# Substitutions in a nanobody against a Pelotomaculum ThiS family protein

The target is a ThiS family protein from Pelotomaculum.

Target sequence: MGSEPASPITVKFKSYVTPSEHVEGFESGKEFPLKLRAAITLEELVQQLFSKNRNHIGFKVVNGKVVKDKVLSDGDLIEIYRLMGGG

Starting nanobody, numbered sequentially along the chain: QVQLVESGGGLVQAGGSLRLSCAASGYTSSIIYYGWFRQAPGKEREGVAAMRAGDGRTLYADSVKGRFTISRDKGKNTVYLQMDSLKPEDTATYYCAAISRDDGGEPTDHWGQGTQVTVSS

Co-folded model of the target and the binder:
């Protein structure tokens, strides 16, 4: 550990929207641990994982609370819920 | 397939209450969660509340937490949104949605027609 470097964090990630980017360990609707850099925000994570299909996301949820954004912390439970228009 | 029909919208004064209903029919056993969404003119659609079908866990947007309550009857075919302490900024078209999933398949979303809620000052 360097004198100032923030430690990586591990979140619990579950998504009903399949990331447009490759995500090791992902299965639709299954919670899995995801290692992230310190201080990453939910919006930064979404941009990294869903770069081509962000419009499929209906709810972004952290620790049971629907949010627009949040600086993510170690142990956060992140759930991505689907929204798509039309039948 | 799943069909959703909303009702209960209308005009109400600020501070008032409304209860929206969403009757689900068809292949409802595949539903994994219900949601209420809203969209005001010129604004993006936003999630308001959701309920997981399996365990009934509820989720709320910060802007409505403590004022709105999502619930479901014991038959599990009707989902409600009780809206209390309404504010003019709650004015929007409200949509019921359900997300379904067959074993091994991708989730599919289903939407109602929308019901208008107008809150006057």
């Amino acid at each position: 550990m360097g004198s100032e470097p923030a430690s990586p964090i591990t979140v619990k990630f579950k998504s009903y929207v399949t990331p447009s980017e490759h995500v090791e360990g992902f299965e639709s609707g299954k919670e899995f641990p995801l290692k992230l850099r310190a201080a990453i925000t939910l919006e930064e994570l979404v941009q990294q994982l869903f770069s081509k299909n962000r419009n499929h996301i209906g709810f972004k949820v952290v620790n049971g609370k629907v949010v627009k954004d949040k600086v993510l912390s170690d142990g956060d439970l992140i759930e991505i819920y689907r929204l798509m228009g039309g039948g | 397939q799943v069909q959703l029909v909303e009702s209960g919208g209308g005009l109400v004064q600020a501070g008032g209450s409304l209860r929206l209903s969403c009757a689900a029919s068809g292949y409802t056993s595949s539903i994994i969660y219900y949601g209420w969404f809203r969209q005001a003119p010129g604004k993006e659609r936003e999630g308001v509340a959701a309920m997981r079908a399996g365990d009934g866990r509820t989720l709320y947007a910060d802007s409505v937490k403590g004022r709105f309550t999502i619930s479901r009857d014991k038959g599990k075919n009707t989902v409600y949104l009780q809206m209390d302490s309404l504010k003019p900024e709650d004015t929007a078209t409200y949509y019921c949605a359900a997300i379904s999933r067959d074993d091994g398949g991708e989730p599919t979303d289903h939407w109602g027609q929308g019901t208008q809620v107008t809150v006057s000052s």

All structures and binding changes here are computational predictions, and none is confirmed by measurement.

## P107R

P107R in the binder's CDR3 is predicted to weaken binding. Pro107 only grazes the target's Tyr16, Ser28 and Arg82, and with arginine the complex cannot be modelled reliably. A positive charge near target Arg82 may be unwelcome. The starting design remains the parent sequence.

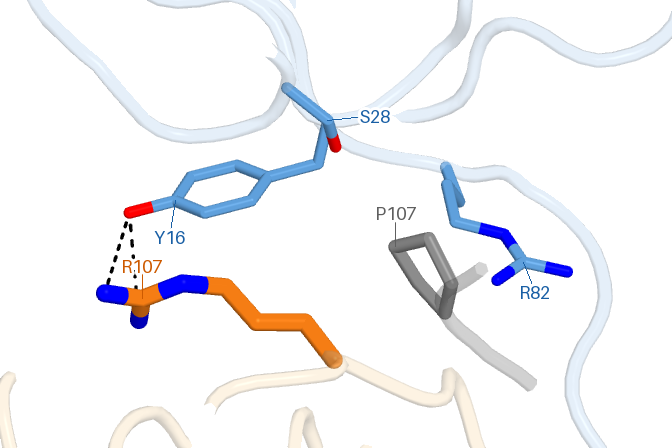
P107R near target Tyr16, Ser28 and Arg82, with the old side chain gray, the new one orange and target residues blue. The close-ups each come from a single predicted structure, whose polar contacts are dashed; the discussion ignores those that don't recur across predictions.

## G35D+P107L

The predicted affinity of G35D+P107L is greatly improved. In CDR1, Gly35 has no consistent contact, whereas Asp35 rests against target Met84. Leu107 settles against target Tyr16 and Ser28, plausibly because its nonpolar branches reach farther than proline's ring.

The binder's framework contacts shift too. Phe37 trades target Gly58 and Leu83 for Gly85, and Arg45 meets Gly85 and hydrogen-bonds to its backbone. Binder Asp109 loses touch with Met84. Neither substitution can take the credit alone, and both enter the parent sequence.

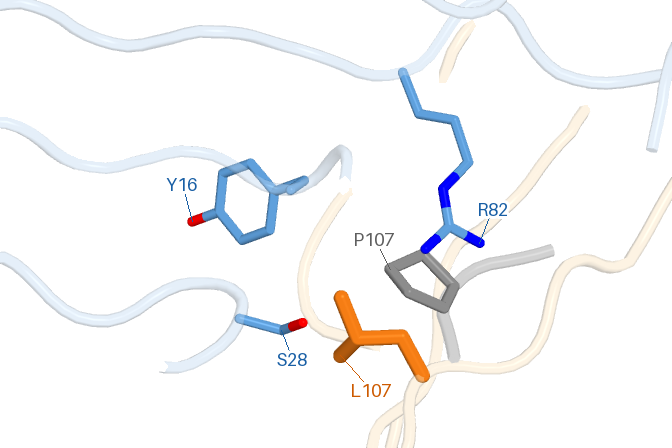
P107L with target Tyr16, Ser28 and Arg82.

## L107K

Introducing L107K sharply lowers the predicted affinity. Leucine's fit against target Tyr16 and Ser28 gives way to an uncertain binding arrangement. Lysine, like arginine, brings a positive charge toward target Arg82, and the site seems to prefer a nonpolar group. Leu107 stays.

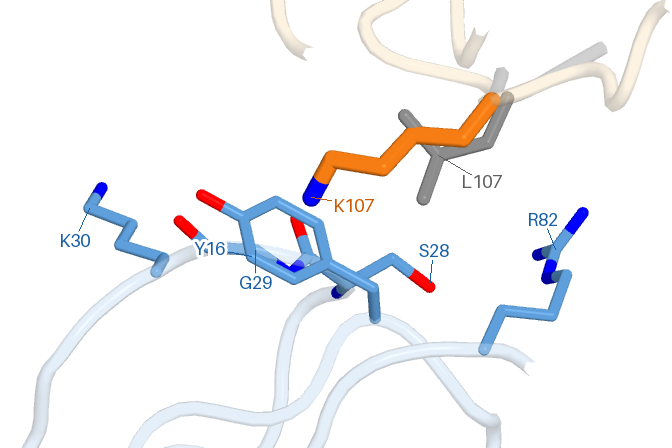
L107K laid onto the parent's pose, with target Tyr16, Ser28, Gly29, Lys30 and Arg82.

## A97F

For the A97F variant, we'd expect much weaker binding than the parent's. Ala97, at the base of CDR3, already reaches target Met84 with just a methyl group. Phenylalanine yields no dependable model, probably because its ring needs space that Met84 occupies. Alanine is kept.

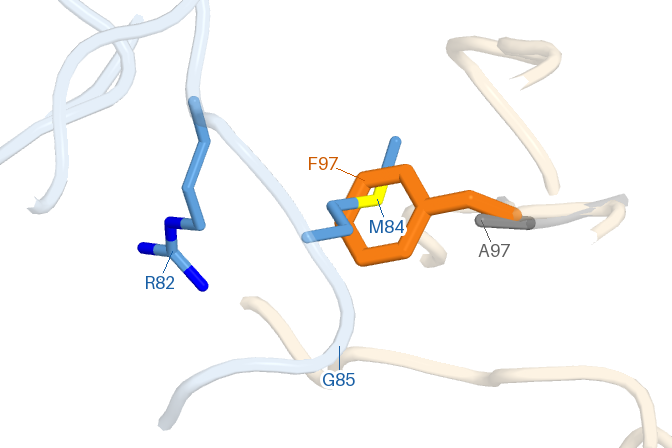
A97F overlaid on the parent's pose, with target Arg82, Met84 and Gly85.

## D109L

D109L in CDR3 is predicted to weaken binding severely. Asp109 forms a salt bridge with target Arg82, and the leucine variant cannot be placed with confidence. Leucine has a similar shape but no charge, which suggests that the charge pairing matters. The parent keeps Asp109.

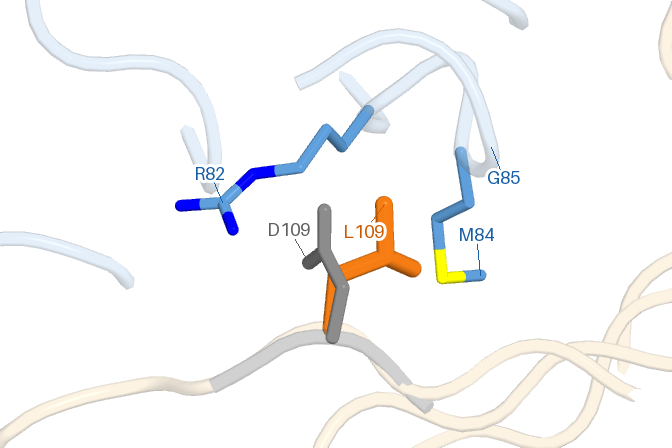
D109L superimposed on the parent's pose, with target Arg82, Met84 and Gly85.

## R101Q

Computed affinity is badly compromised for R101Q. Arg101 in CDR3 hydrogen-bonds to the backbone of target Ser28, while glutamine leaves the binder's placement unresolved. Glutamine can also donate hydrogen bonds, but it is shorter and neutral, so reach or charge may be what is missing. Arg101 stays.

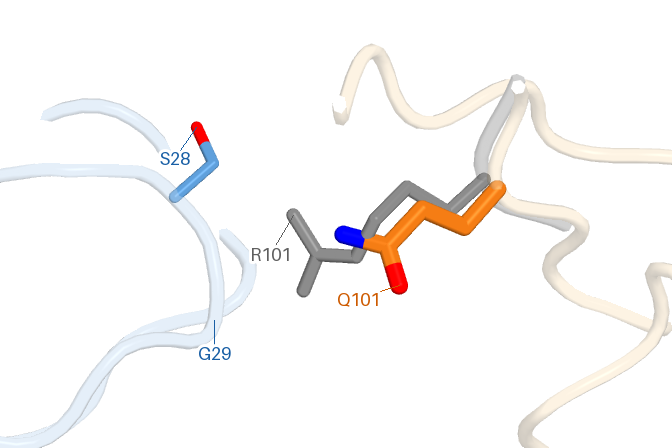
R101Q laid onto the parent's pose, with target Ser28 and Gly29.

## L107S

Introducing L107S greatly lowers the modelled affinity. Leu107 lies against target Tyr16 and Ser28, and serine gives no trustworthy complex. Serine is uncharged, so repulsion cannot explain every setback here. The loss of nonpolar surface beside the tyrosine ring is a likelier cause, and leucine is retained.

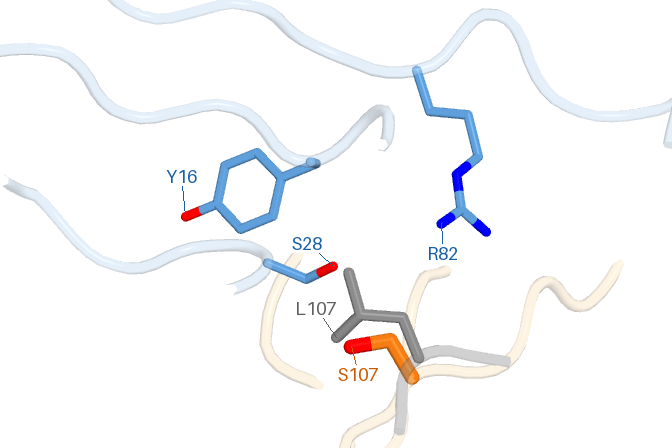
L107S overlaid on the parent's pose, with target Tyr16, Ser28 and Arg82.

## I99V

We'd expect the I99V variant to bind more strongly than the parent. At this CDR3 position, isoleucine and valine both touch target Arg82 and Met84, while nearby binder Asp109 regains contact with Met84. Removing a carbon may let the neighbours settle closer, though the contacts at position 99 do not explain the gain. Val99 joins the parent sequence.

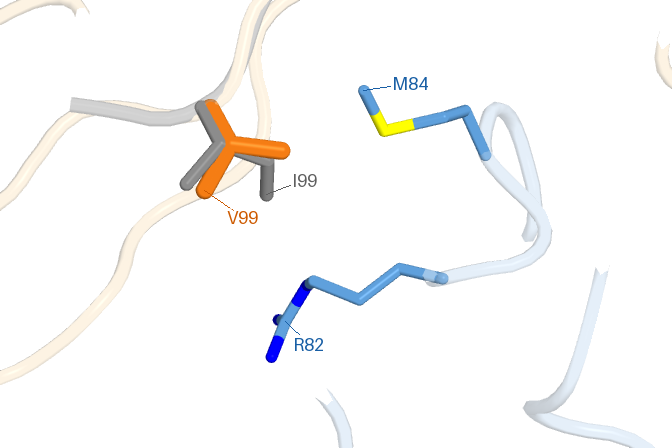
I99V with target Arg82 and Met84.

## I32R

I32R in CDR1 is predicted to weaken binding greatly. Ile32 leans on target Tyr16, and no reliable arrangement emerges with arginine. This aromatic ring, which binder Tyr33 and Leu107 also touch, seems better served by a compact hydrophobic neighbour than a long charged one. Ile32 remains.

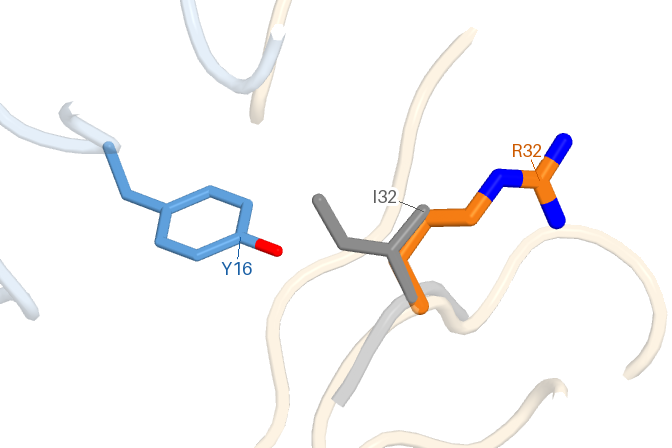
I32R superimposed on the parent's pose, with target Tyr16.

## L107S with Val99 in place

Predicted affinity for L107S is again heavily compromised. In this parent, Leu107 contacts target Arg82 as well as Tyr16 and Ser28, and serine once more leaves the complex uncertain. Val99 evidently does not make up for the lost leucine, so the parent is unchanged.

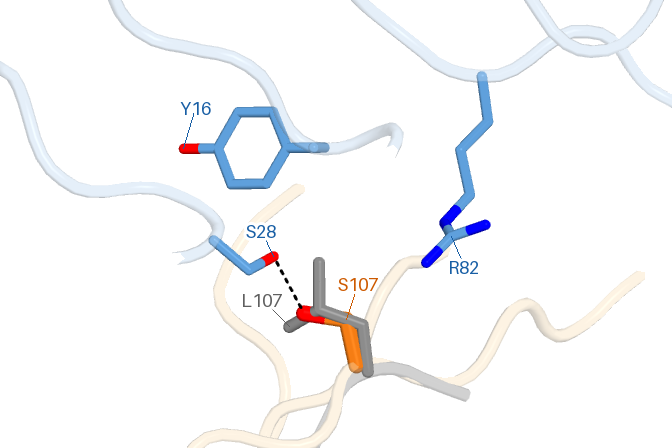
L107S with target Tyr16, Ser28 and Arg82.

## G105H

Introducing G105H leaves the predicted affinity about the same. Gly105 in CDR3 only brushes target Ser28, and histidine makes no lasting contact. The added ring probably faces solvent, where it neither helps nor obstructs. The parent keeps glycine.

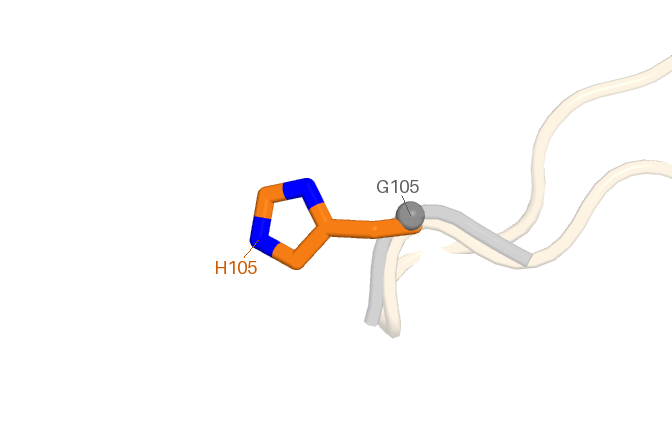
G105H, with no target residue close enough to be drawn.

## A97M

For the A97M variant, we'd expect weaker binding than the parent's. Met97 keeps alanine's contact with target Met84 and also reaches Arg82, and the binder's Arg45, Tyr95 and Trp111 come against Met84. However, binder Asp35 loses Met84, Phe37 loses Gly85, and Arg45 loses its hydrogen bond to the Gly85 backbone.

The larger side chain appears to push the target's C-terminal tail into a less favorable position, so new contacts need not mean a better fit. Ala97 stays.

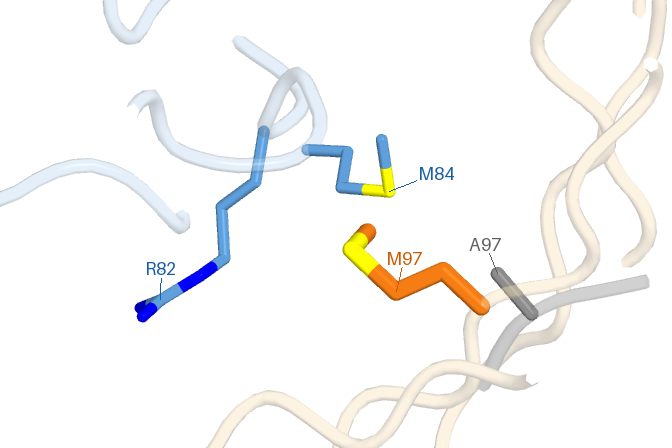
A97M with target Arg82 and Met84.

## R101K

R101K is predicted to leave binding essentially as it is. Arginine's hydrogen bond to the backbone of target Ser28 gives way to a glancing contact from lysine, so that bond looks dispensable. Since glutamine fares so poorly, a long, positive side chain may be what counts, although the contacts do not show why. Arg101 is retained.

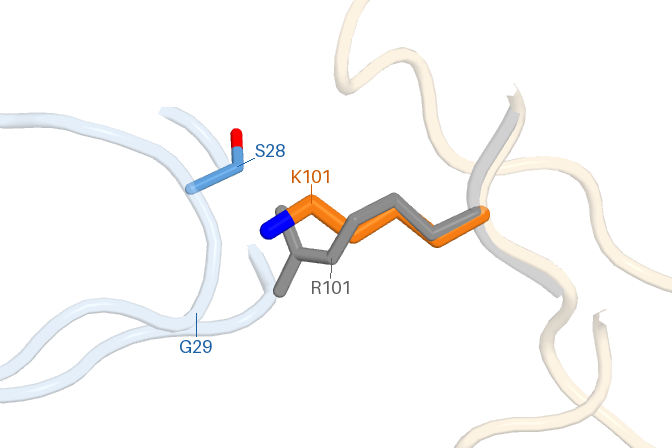
R101K with target Ser28 and Gly29.

## D109E

Computed affinity is improved for D109E. Glu109 preserves the salt bridge with target Arg82 and the contact with Met84, and adds hydrogen bonds to the backbone of Gly85 and Gly86. Binder Val99 meanwhile loses touch with Arg82. The extra methylene apparently lets the carboxylate reach the tail while still pairing with the arginine. Glu109 enters the parent sequence.

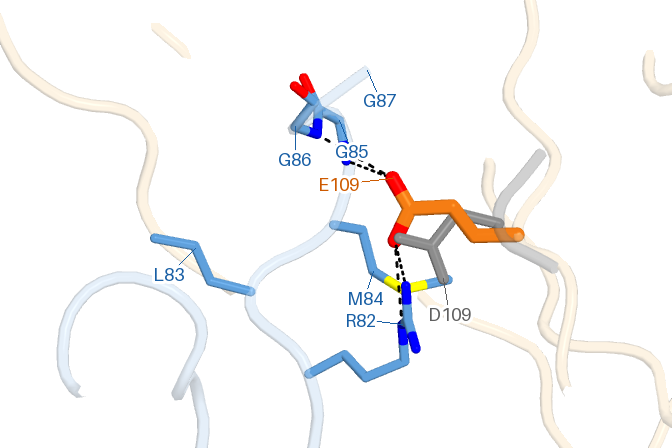
D109E with target Arg82, Leu83, Met84, Gly85, Gly86 and Gly87.

## Y33W+D35F

Introducing Y33W+D35F into CDR1 steeply lowers the predicted affinity. In the parent, Tyr33 sits against target Tyr16 and Tyr81 and hydrogen-bonds to the Arg82 backbone, while Asp35 touches Met84. The variant has no credible binding arrangement. Tryptophan lacks tyrosine's hydroxyl and phenylalanine may crowd Met84, but their effects cannot be separated. Neither is carried forward.

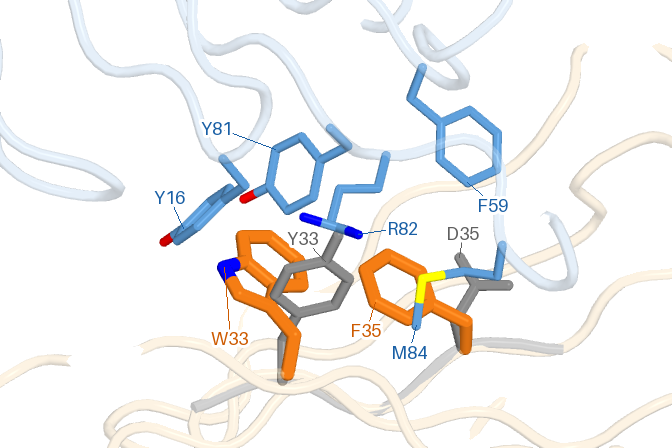
Y33W+D35F laid onto the parent's pose, with target Tyr16, Phe59, Tyr81, Arg82 and Met84.

## E109V

We'd expect the E109V variant to bind far more weakly than the parent. Glu109 engages target Arg82, Met84 and the backbone of Gly85 and Gly86, whereas valine produces no reliable complex. Like leucine, its side chain can form neither salt bridges nor hydrogen bonds, which points to a need for an acidic group. Glu109 stays.

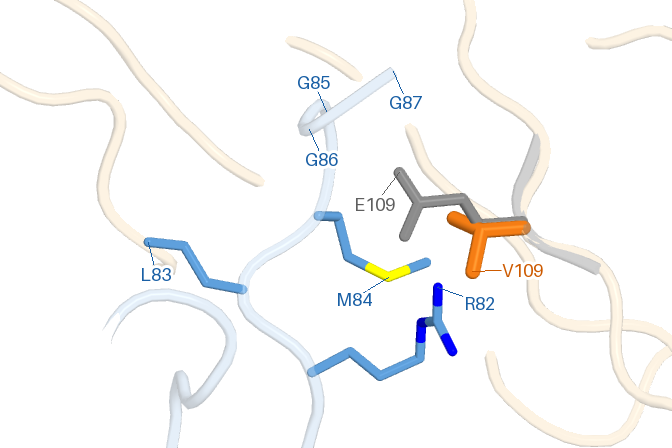
E109V overlaid on the parent's pose, with target Arg82, Leu83, Met84, Gly85, Gly86 and Gly87.

## A97F with Val99 and Glu109 in place

A97F is again predicted to weaken binding drastically. Ala97 still touches target Met84, and phenylalanine still prevents a dependable model. The changes elsewhere in CDR3 seem to have opened no room for a ring, so alanine remains.

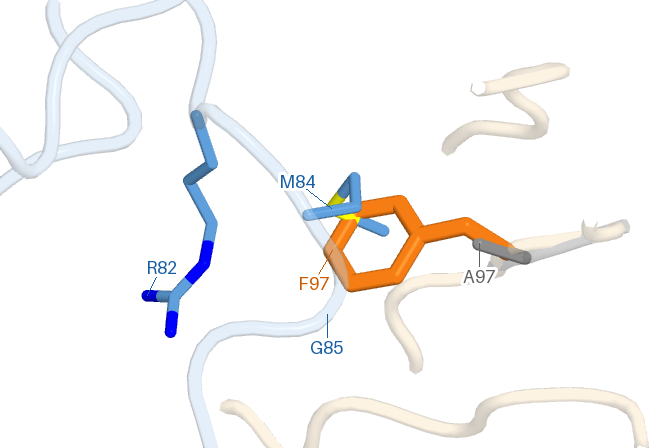
A97F superimposed on the parent's pose, with target Arg82, Met84 and Gly85.

## Y33D

Predicted affinity for Y33D is severely compromised. Tyr33 contacts target Tyr16, Tyr81 and the Arg82 backbone, and with aspartate the binder's placement becomes uncertain. Aspartate probably cannot span that space or replace the aromatic surface, even with a positive target residue nearby. The parent keeps Tyr33.

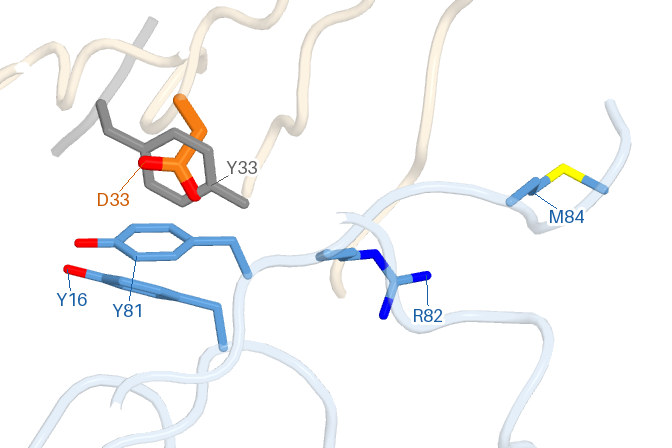
Y33D with target Tyr16, Tyr81, Arg82 and Met84.

## R52V

Introducing R52V into CDR2 raises the predicted affinity. Arg52 forms a salt bridge with target Glu79 but also lies near the like charge of Lys14. Val52 has neither interaction and only skims target Tyr81. Elsewhere, binder Leu59 gains contact with target Phe59, and Glu109 loses its hydrogen bond to Gly86.

Binder Arg57 now lies near target Lys14 instead, and in the resulting model it pairs with Glu79 and hydrogen-bonds to Tyr81. The benefit may therefore come from letting a better-placed arginine serve this patch, since a like charge remains nearby. Val52 is carried forward.

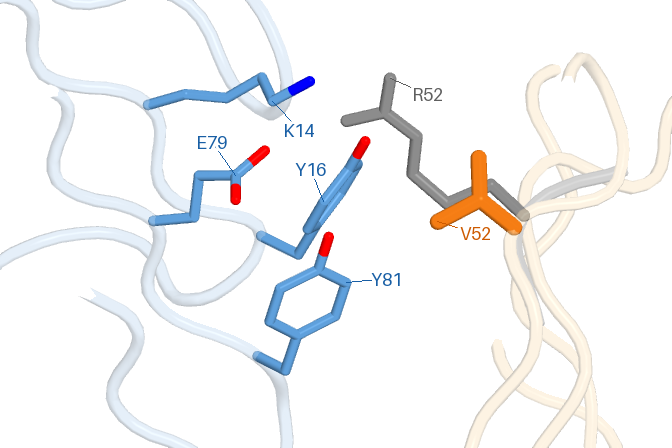
R52V with target Lys14, Tyr16, Glu79 and Tyr81.

## The resulting design

The best design overall carries G35D+R52V+I99V+P107L+D109E. It is predicted to bind far more strongly than the starting nanobody, and its interface is modelled with confidence.

Final sequence: QVQLVESGGGLVQAGGSLRLSCAASGYTSSIIYYDWFRQAPGKEREGVAAMVAGDGRTLYADSVKGRFTISRDKGKNTVYLQMDSLKPEDTATYYCAAVSRDDGGELTEHWGQGTQVTVSS

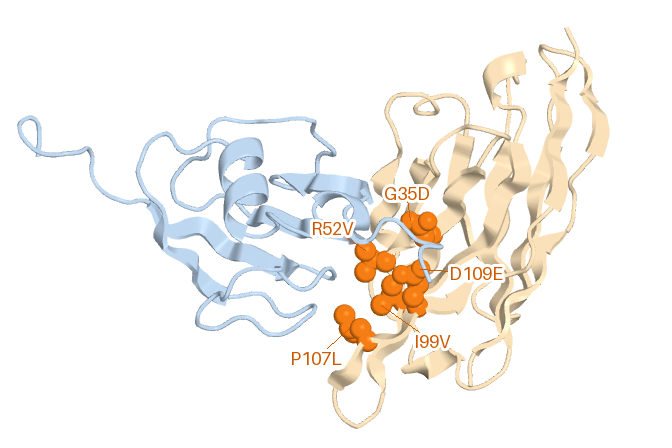
The whole final complex, with the target pale blue, the binder pale orange and side chains that differ from the start as orange spheres.

## What this target wants from a binder

Around target Tyr16, the predictions favor hydrophobic and aromatic side chains. Binder Ile32, Tyr33 and Leu107 supply these, and Tyr33 also reaches Tyr81 and the Arg82 backbone. Avoid positive charges at positions 32 and 107, serine at 107 and aspartate at 33.

At target Arg82, they favor an acidic partner at binder position 109. Glutamate does best, probably because it also reaches the backbone of the tail, while leucine and valine do poorly.

Target Met84 appears to need room. It is surrounded by binder Tyr33, Asp35, Phe37, Ala97, Val99 and Glu109, with framework Arg45 and Trp111 lying along the tail. The predictions favor alanine over methionine or phenylalanine at 97, and valine over isoleucine at 99. Asp35 belongs to the best design, but its own contribution is never isolated.

On the target's strands, binder Ala50 touches Phe59, and binder Leu59 covers Phe59, Val61, Val66 and Tyr81, though neither position is varied. Here the predictions favor valine over arginine at 52, with Arg57 pairing with target Glu79. Near target Ser28, they favor arginine or lysine over glutamine at binder position 101, while histidine at 105 makes little difference.